Reading the surface of NMB1336 with a minibinder

An arginine sits right beside a glutamate on UPF0301 protein NMB1336 from Neisseria meningitidis serogroup B, placing opposite charges among hydrophobic side chains. Our 72-residue minibinder meets this site with two helices and an N-terminal loop. None of the binders here has been made or tested, so every structure and binding effect is a prediction.

The target sequence: MNLSNHFLIAMPDMEDAFFSQSVVYICKHDEDGALGIAINKPSPITMDMIFSATGKNIPMRMQHDSVMMGGPVQVERGYVVHTPIGNWQSSIGVSDNIALTSSRDVIENISREGAVDKALISIGYSSWSKGQLERELADNAWLTVPADEHILFDIPYEHRYAAAFAKLGIDPLALFSGAGHA

The starting binder: MEEFRDLEEDKDRSAIIGAQIKNFPNFTPEMKVYVAKAFYRYFKEKGKLEEFLEQYPDFRKWVEPLKGLPNV

Backbone model:
């Protein structure tokens, strides 16, 4: 099972403080574990705050985008989910078109024409140890769908959970209706 | 899974760390826990934890409970 380039959708009854009602973009999933970025958990930091501190220009289309809290691991560092893949110092290919980059060079070049088309920046990431994601899936903690670039980059973060859930064709409220009284 | 890290050396302060410090009051309580743990480890490793807490006192109440704990 390889869930790279998939969304994990937290089951509506999940009570974990961070992951409740989350959508996580899985960037890597192999026999040693998984790595993902929560894409609907905004921090109070916006893209322009990061770029004004570096002195670099930011494309106008991105300047008000929120920086996500991608997960609890290495929160002091930034991670960029972006397209196209490019050629960056610390980068992994997630799909044929999407990469996860942790090196500063992608941020420093984000305004350079043709370098980065769409981007989501996070602080921190989410990590699953060997077998952990598979156990959580077996325990019905998550639903899964193939990733969708429109959900990942184009719609507001507030709508990403519902949009990802809609790809399943399942009404989220139907999962809460456990008490039927005729 | 091996740690996914920037190959370039971290500076004492980066744009991302600076923005987190400036905006710390606006993080949710759950996120403040994660930010405080990350900064505790970061500044402790650099031998600058008390200097950091003196300069940015908003962090003190979130960091003090972490002192002396193993595995933070």
């Amino acid at each position: 099972m390889n869930l790279s380039n998939h969304f994990l959708i937290a089951m509506p009854d999940m009570e974990d403080a961070f992951f409740s009602q989350s959508v996580v973009y899985i960037c890597k999933h192999d026999e040693d574990g998984a790595l993902g970025i929560a894409i609907n958990k905004p921090s109070p930091i916006t893209m322009d705050m990061i770029f004004s501190a570096t002195g670099k220009n930011i494309p106008m289309r991105m300047q008000h985008d929120s920086v996500m809290m991608g997960g609890p691991v290495q929160v002091e560092r930034g991670y960029v989910v972006h397209t196209p893949i490019g050629n960056w110092q610390s980068s992994i290919g997630v799909s044929d078109n999407i990469a996860l980059t942790s090196s500063r060079d992608v941020i420093e070049n984000i305004s350079r024409e043709g370098a980065v088309d769409k981007a989501l920046i996070s602080i921190g990431y989410s990590s699953w140890s060997k077998g952990q994601l598979e156990r959580e899936l077996a325990d019905n903690a998550w639903l899964t769908v193939p990733a969708d670039e429109h959900i990942l980059f184009d719609i507001p973060y507030e709508h990403r959970y519902a949009a990802a859930f809609a790809k399943l064709g399942i009404d989220p409220l139907a999962l809460f209706s456990g008490a039927g009284h005729a | 899974m091996e740690e996914f890290r920037d190959l370039e050396e971290d500076k004492d302060r980066s744009a991302i760390i600076g923005a987190q410090i400036k905006n710390f009051p606006n993080f949710t309580p759950e996120m403040k826990v994660y930010v405080a743990k990350a900064f505790y480890r970061y500044f402790k490793e650099k031998g600058k934890l008390e200097e950091f807490l003196e300069q940015y006192p908003d962090f003190r109440k979130w960091v003090e409970p972490l002192k002396g704990l193993p595995n933070v």

Each mutant is compared with the parent sequence, the best design up to that point. Mutations are always in the binder, and the residues they contact belong to the target.

What do D6→W, Q20→H and A38→H do? D6 grazes target R104, Q20 touches I45 and I123 and hydrogen-bonds to the V75 backbone, and A38 rests on V75 and E76. The mutant comes out far behind in the prediction. It has no reliable placement, so crowding by the new rings is only a guess.

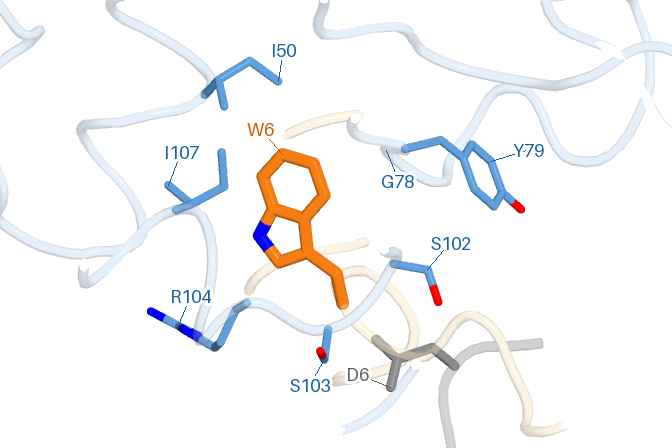
D6→W near target Y79, S102 and R104, with the old binder overlaid on the new pose, the old side chain gray, the new one orange and target residues blue. Only one of the repeated predictions is pictured each time, with dashes for its possible hydrogen bonds; the text goes by what most predictions agree on, which may be fewer bonds.

How about R5→D, D10→W and I17→N? R5 brushes target R77, while in helix 1, D10 forms a salt bridge with R77 and I17 leans on E76. This set is predicted to bind far worse. The pose is uncertain, but losing both a charge pair and a hydrophobic contact is a plausible cause.

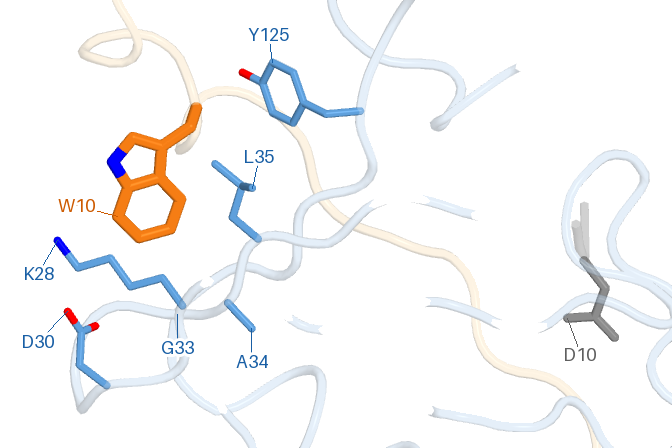
D10→W near target K28, L35 and Y125, with the old binder overlaid.

What happens with E3→N, I16→Y and M31→L? E3 has no steady partner, I16 lies against target I50 and R77, and M31 meets K41 and M69. The mutations are expected to hurt badly, and no dependable pose emerges. Tyrosine may be too large for position 16, though nothing isolates it.

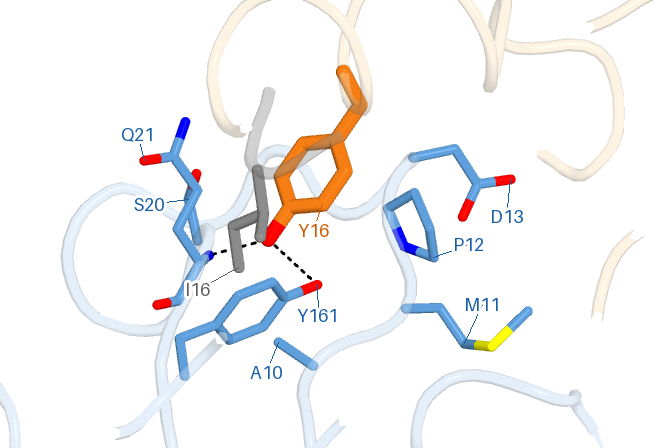
I16→Y near target M11, P12 and Y161, with the old binder overlaid.

Do A15→E and N26→K matter? In helix 1, A15 skims target I50, A53 and T54, and N26 sits on P44. The pair is predicted to be harmless, with no gain. E15 stays peripheral and K26 keeps P44, suggesting tolerant positions.

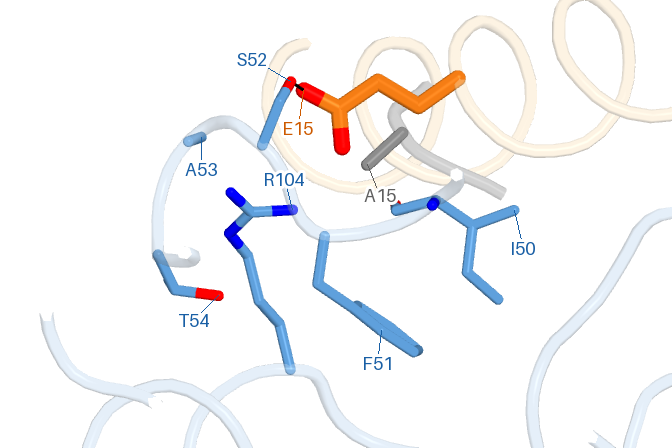
A15→E beside target I50, A53 and R104.

What if A15→V comes with R5→K and D6→K? All three original residues touch the target only lightly. The prediction is about level. The binder shifts, V15 meets target A53 and K6 makes a backbone hydrogen bond to S90, but lost packing elsewhere may offset this.

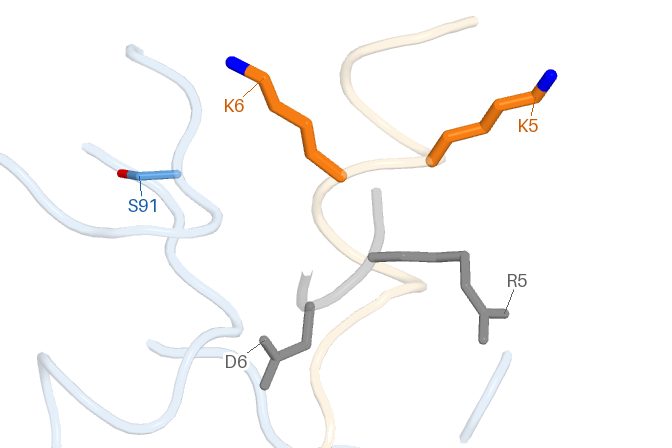
D6→K and R5→K near target S91, with the old binder overlaid.

Where do L7→K and E30→V lead? Loop residue L7 grazes target Q89 and S90, and E30 in helix 2 just reaches A17. This mutant comes out far ahead in the prediction and becomes the parent sequence. K7 has no steady contact, whereas V30 settles on target A17 and F18, a nonpolar patch that probably suits valine better than a charge. Binder E9 also gains a salt bridge to R77, so the credit may be shared.

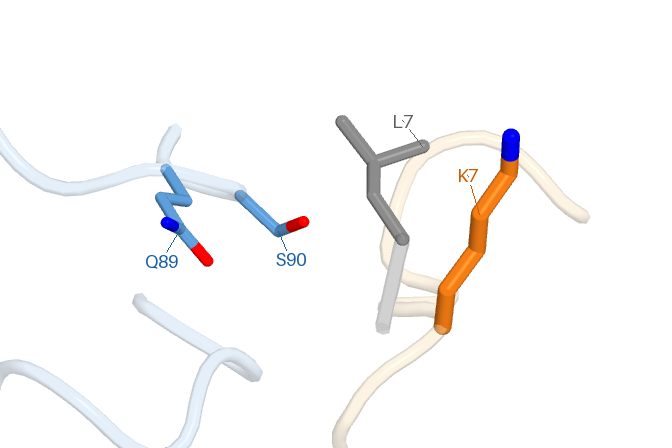
L7→K beside target Q89 and S90.

How do E9→R and R41→K fare? E9 pairs with target R77, and R41 in helix 2 with E76. The mutations are predicted to destabilize the complex severely. Both salt bridges vanish and R9 puts a positive charge against R77, which likely explains the loss.

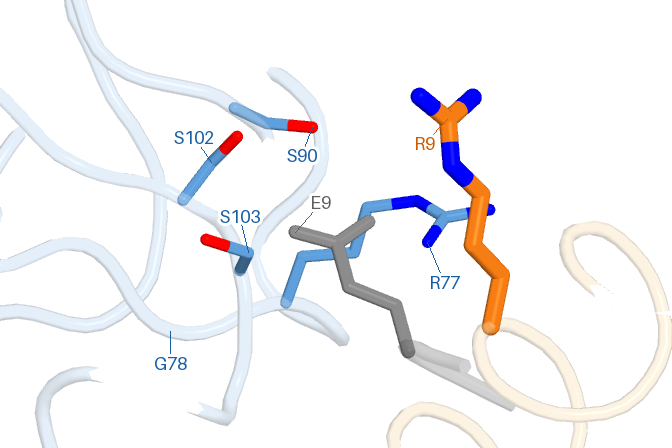
E9→R beside target R77, G78 and S102.

What about M1→V, D6→Q and I17→R? Of these, only I17 has a steady contact, with target E76. Predicted binding is far worse, and the binder cannot be placed reliably. Arginine might seem a match for glutamate, but this position may need hydrophobic packing instead.

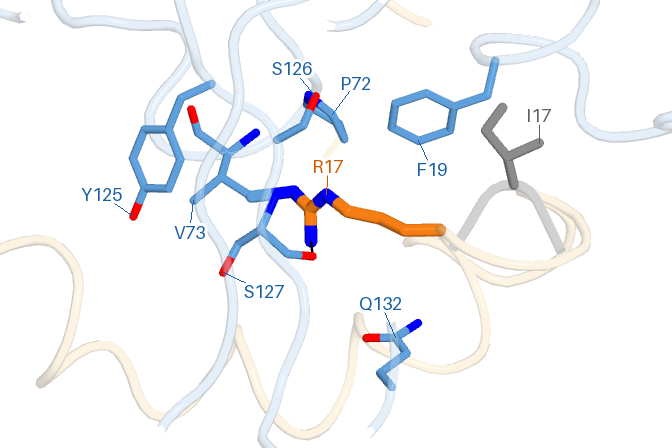
I17→R near target F19, P72 and Y125, with the old binder overlaid.

What follows from D6→K, M31→E and Y34→A? D6 has no steady partner, M31 touches target K41 and M69, and Y34 covers F18, P72 and V75. The combination is predicted to be harmful. K6 grazes Q89 and S90, E31 keeps only M69, and the new alanine misses F18. Removing the aromatic ring from this hydrophobic patch is the likeliest cost.

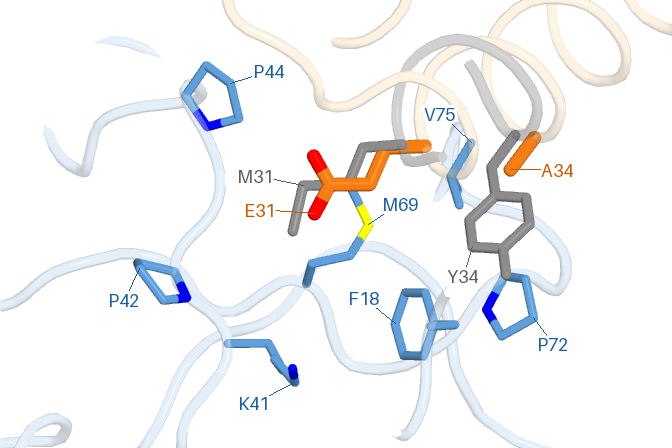
M31→E and Y34→A beside target F18, M69, P72 and V75.

And if M31→E is paired with E9→D? M31 again starts on target K41 and M69, and E9 bridges to R77. This mutant is predicted to bind better, and both mutations carry forward. D9 keeps the bridge, E31 keeps M69, and binder R5 now leans on R77. These contacts don't clearly explain the gain, but the result adds to the suspicion on Y34→A.

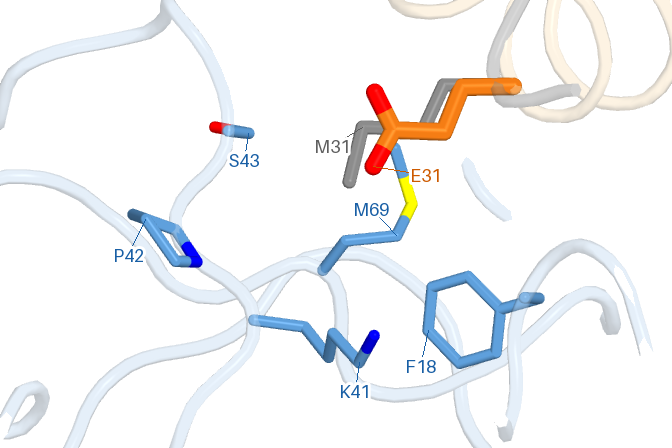
M31→E beside target K41 and M69.

What is the effect of E2→D, A19→L and N26→K? E2 has no regular partner, A19 rests on target I45, and N26 on P44. The mutant falls behind in the prediction. D2 brushes Q74, K26 keeps P44 and L19 adds M49, but binder N23 loses I45 and M49, and I16 loses I50. The larger leucine may prop its neighbors off the surface.

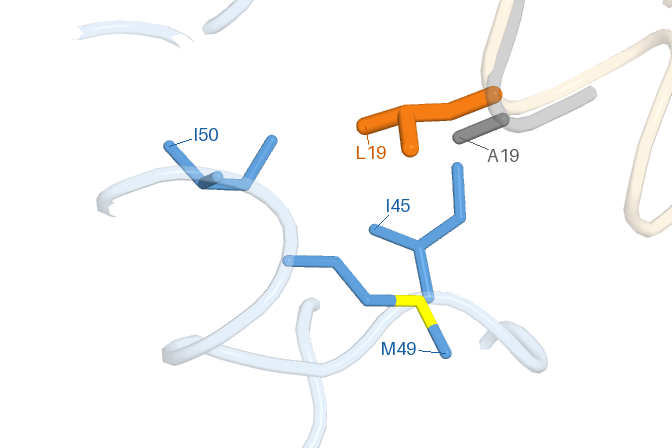
A19→L beside target I45, M49 and I50.

Do E3→I and R5→K make a difference? E3 skims target I92, and R5 lies against the similarly charged R77. Predicted binding hardly moves. I3 reaches L35 and I92, and K5 makes a backbone hydrogen bond to S90, but binder M1 loses L35, perhaps making this an even trade.

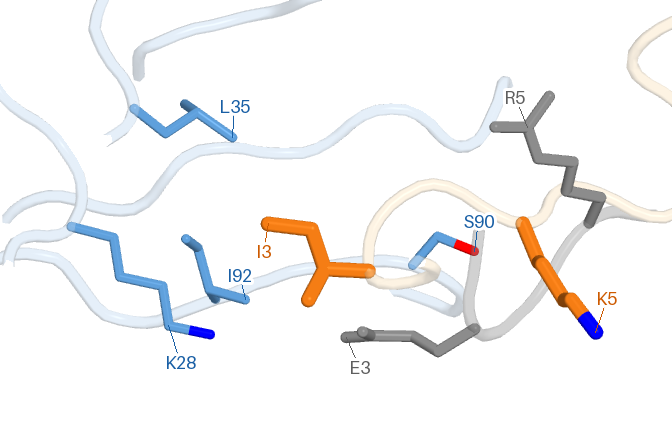
E3→I and R5→K near target L35, S90 and I92, with the old binder overlaid.

What if E3→I joins D12→L and N26→K? E3 grazes target I92, D12 in helix 1 forms a salt bridge with R104, and N26 touches P44. The set is predicted to be slightly helpful and becomes the parent sequence. I3 nestles against K28, L35 and I92, L12 turns to I50, and K26 stays on P44. The added hydrophobic packing may just outweigh the lost bridge.

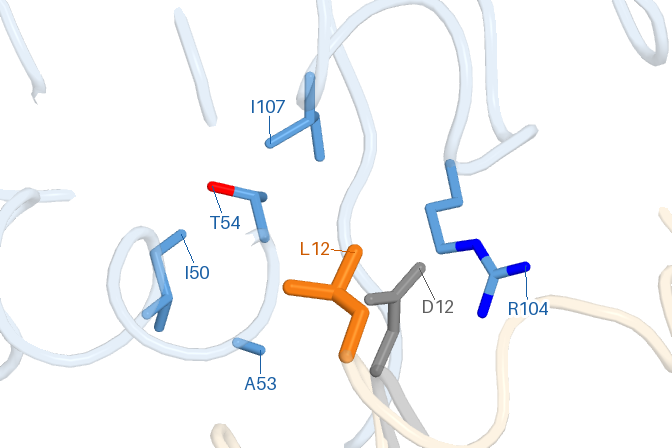
D12→L beside target I50, R104 and I107.

How do Q20→L and N23→L compare? In helix 1, Q20 hydrogen-bonds to the backbone of target V75, and N23 touches M49. They are expected neither to help nor to hurt. L20 meets I45, V75 and E76, and L23 meets P44, I45 and M49. That packing may only repay the loss of the hydrogen bond and of binder A19's contacts.

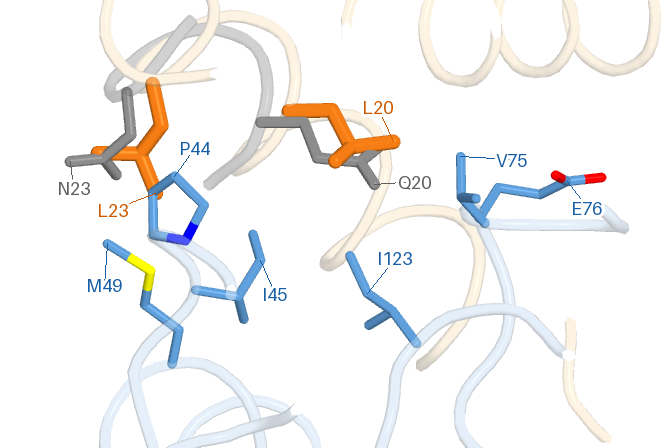
Q20→L and N23→L beside target I45, M49 and V75.

What do three aromatics, M1→Y, L12→F and Q20→Y, bring? M1 lies on target G33, A34 and L35, L12 on I50, and Q20 bonds to V75. The mutant is predicted to bind far worse. Y1 hydrogen-bonds to target D30, F12 spreads from I50 to R104 and I107, and Y20 keeps the V75 bond. However, binder R13 loses its salt bridge to E76, and D9 approaches the negative E108. The rings may fit at the expense of charge pairing.

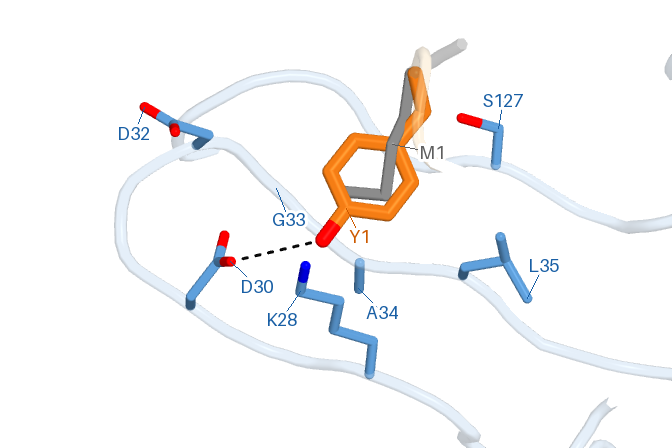
M1→Y beside target K28, D30 and L35.

What comes of D6→Q, R13→N and V30→M? D6 brushes target S90, R13 lies along E76 and R77 and pairs with the former, and V30 covers A17 and F18. These mutations are expected to hurt. Q6 gains a hydrogen bond to the Q89 backbone, but N13 hardly reaches the charged pair and M30 loses F18. Either loss could be responsible.

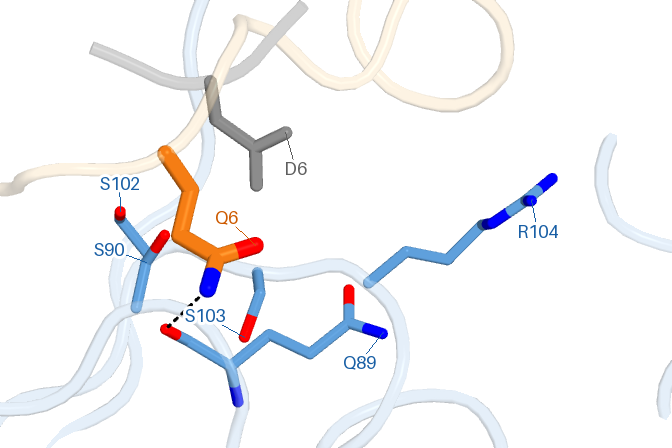
D6→Q beside target Q89 and S90.

How does M1→Y do alongside L12→T? M1 rests on target G33, A34 and L35, and L12 on I50. The prediction is essentially a tie. Y1 keeps those contacts and adds hydrogen bonds to target D30 and S127, possibly compensating for the smaller T12, which only skims I50.

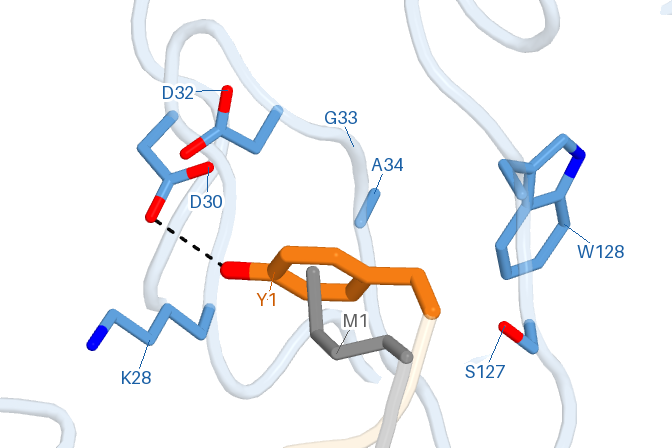
M1→Y beside target D30, D32 and S127.

What about L12→M, V30→F and R41→H? L12 touches target I50, V30 sits on A17 and F18, and R41 bridges to E76. The trio is predicted to destabilize the complex greatly. M12 moves to A53, R104 and I107, while H41 loses the bridge. F30 holds its patch but may displace binder Y34, which no longer reaches F18.

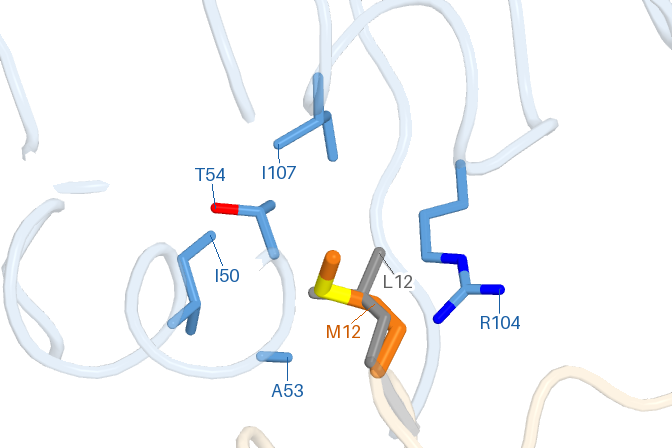
L12→M beside target A53, R104 and I107.

Where do M1→S, D9→Q and R41→K land? M1 covers target G33, A34 and L35, D9 now rests on R104, and R41 pairs with E76. The mutant comes out behind in the prediction. Q9 hydrogen-bonds to the G78 and S102 backbones, but S1 has no steady contact, and the new lysine keeps the bridge while nearing positive R77. Lost packing and a poorer charge balance may both contribute.

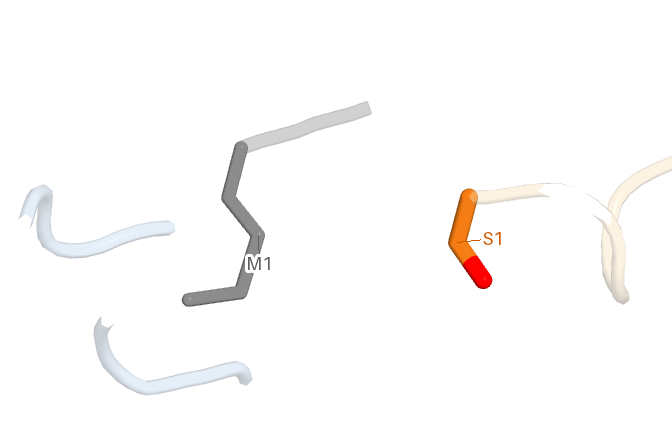
M1→S with the old binder overlaid and no target residue close enough to draw.

The best design overall carries E3→I, L7→K, E9→D, D12→L, N26→K, E30→V and M31→E. It has a confidently modelled interface and is predicted to bind far better than the start.

Its sequence: MEIFRDKEDDKLRSAIIGAQIKNFPKFTPVEKVYVAKAFYRYFKEKGKLEEFLEQYPDFRKWVEPLKGLPNV

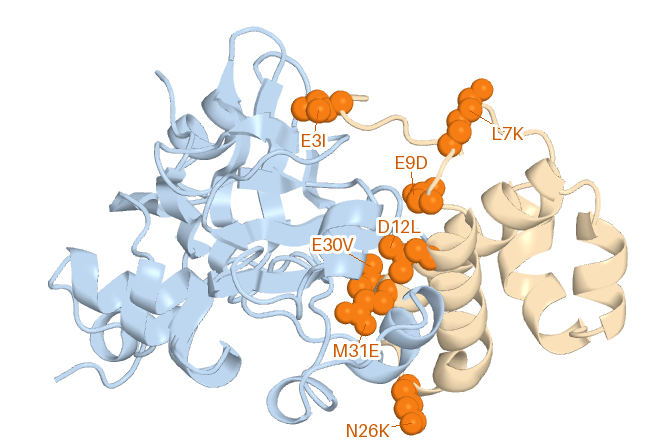
The whole complex, with the target pale blue, the binder pale orange and side chains that differ from the start as orange spheres.

Because the mutations come in groups, each position's preferences are inferences. In helix 2, the predictions favor a compact hydrophobic residue at 30 for target A17 and F18, and an aromatic at 34 across F18, P72 and V75. In helix 1, they favor isoleucines at 16 and 17, a small residue at 19 and, more weakly, leucine at 12. Position 20 accepts glutamine or, alongside L23, leucine. In the loops, binder F27 covers target P44, I45 and M69, while hydrophobic residues at 1, 3 and 4 cover the strands around L35 and I92.

Around target E76, R77 and R104, the predictions favor arginines at binder positions 13 and 41 and an acidic residue at 9. They argue against a positive charge at 9, polar replacements at 17, and several bulky additions at once, which can create new contacts while disturbing those already in place.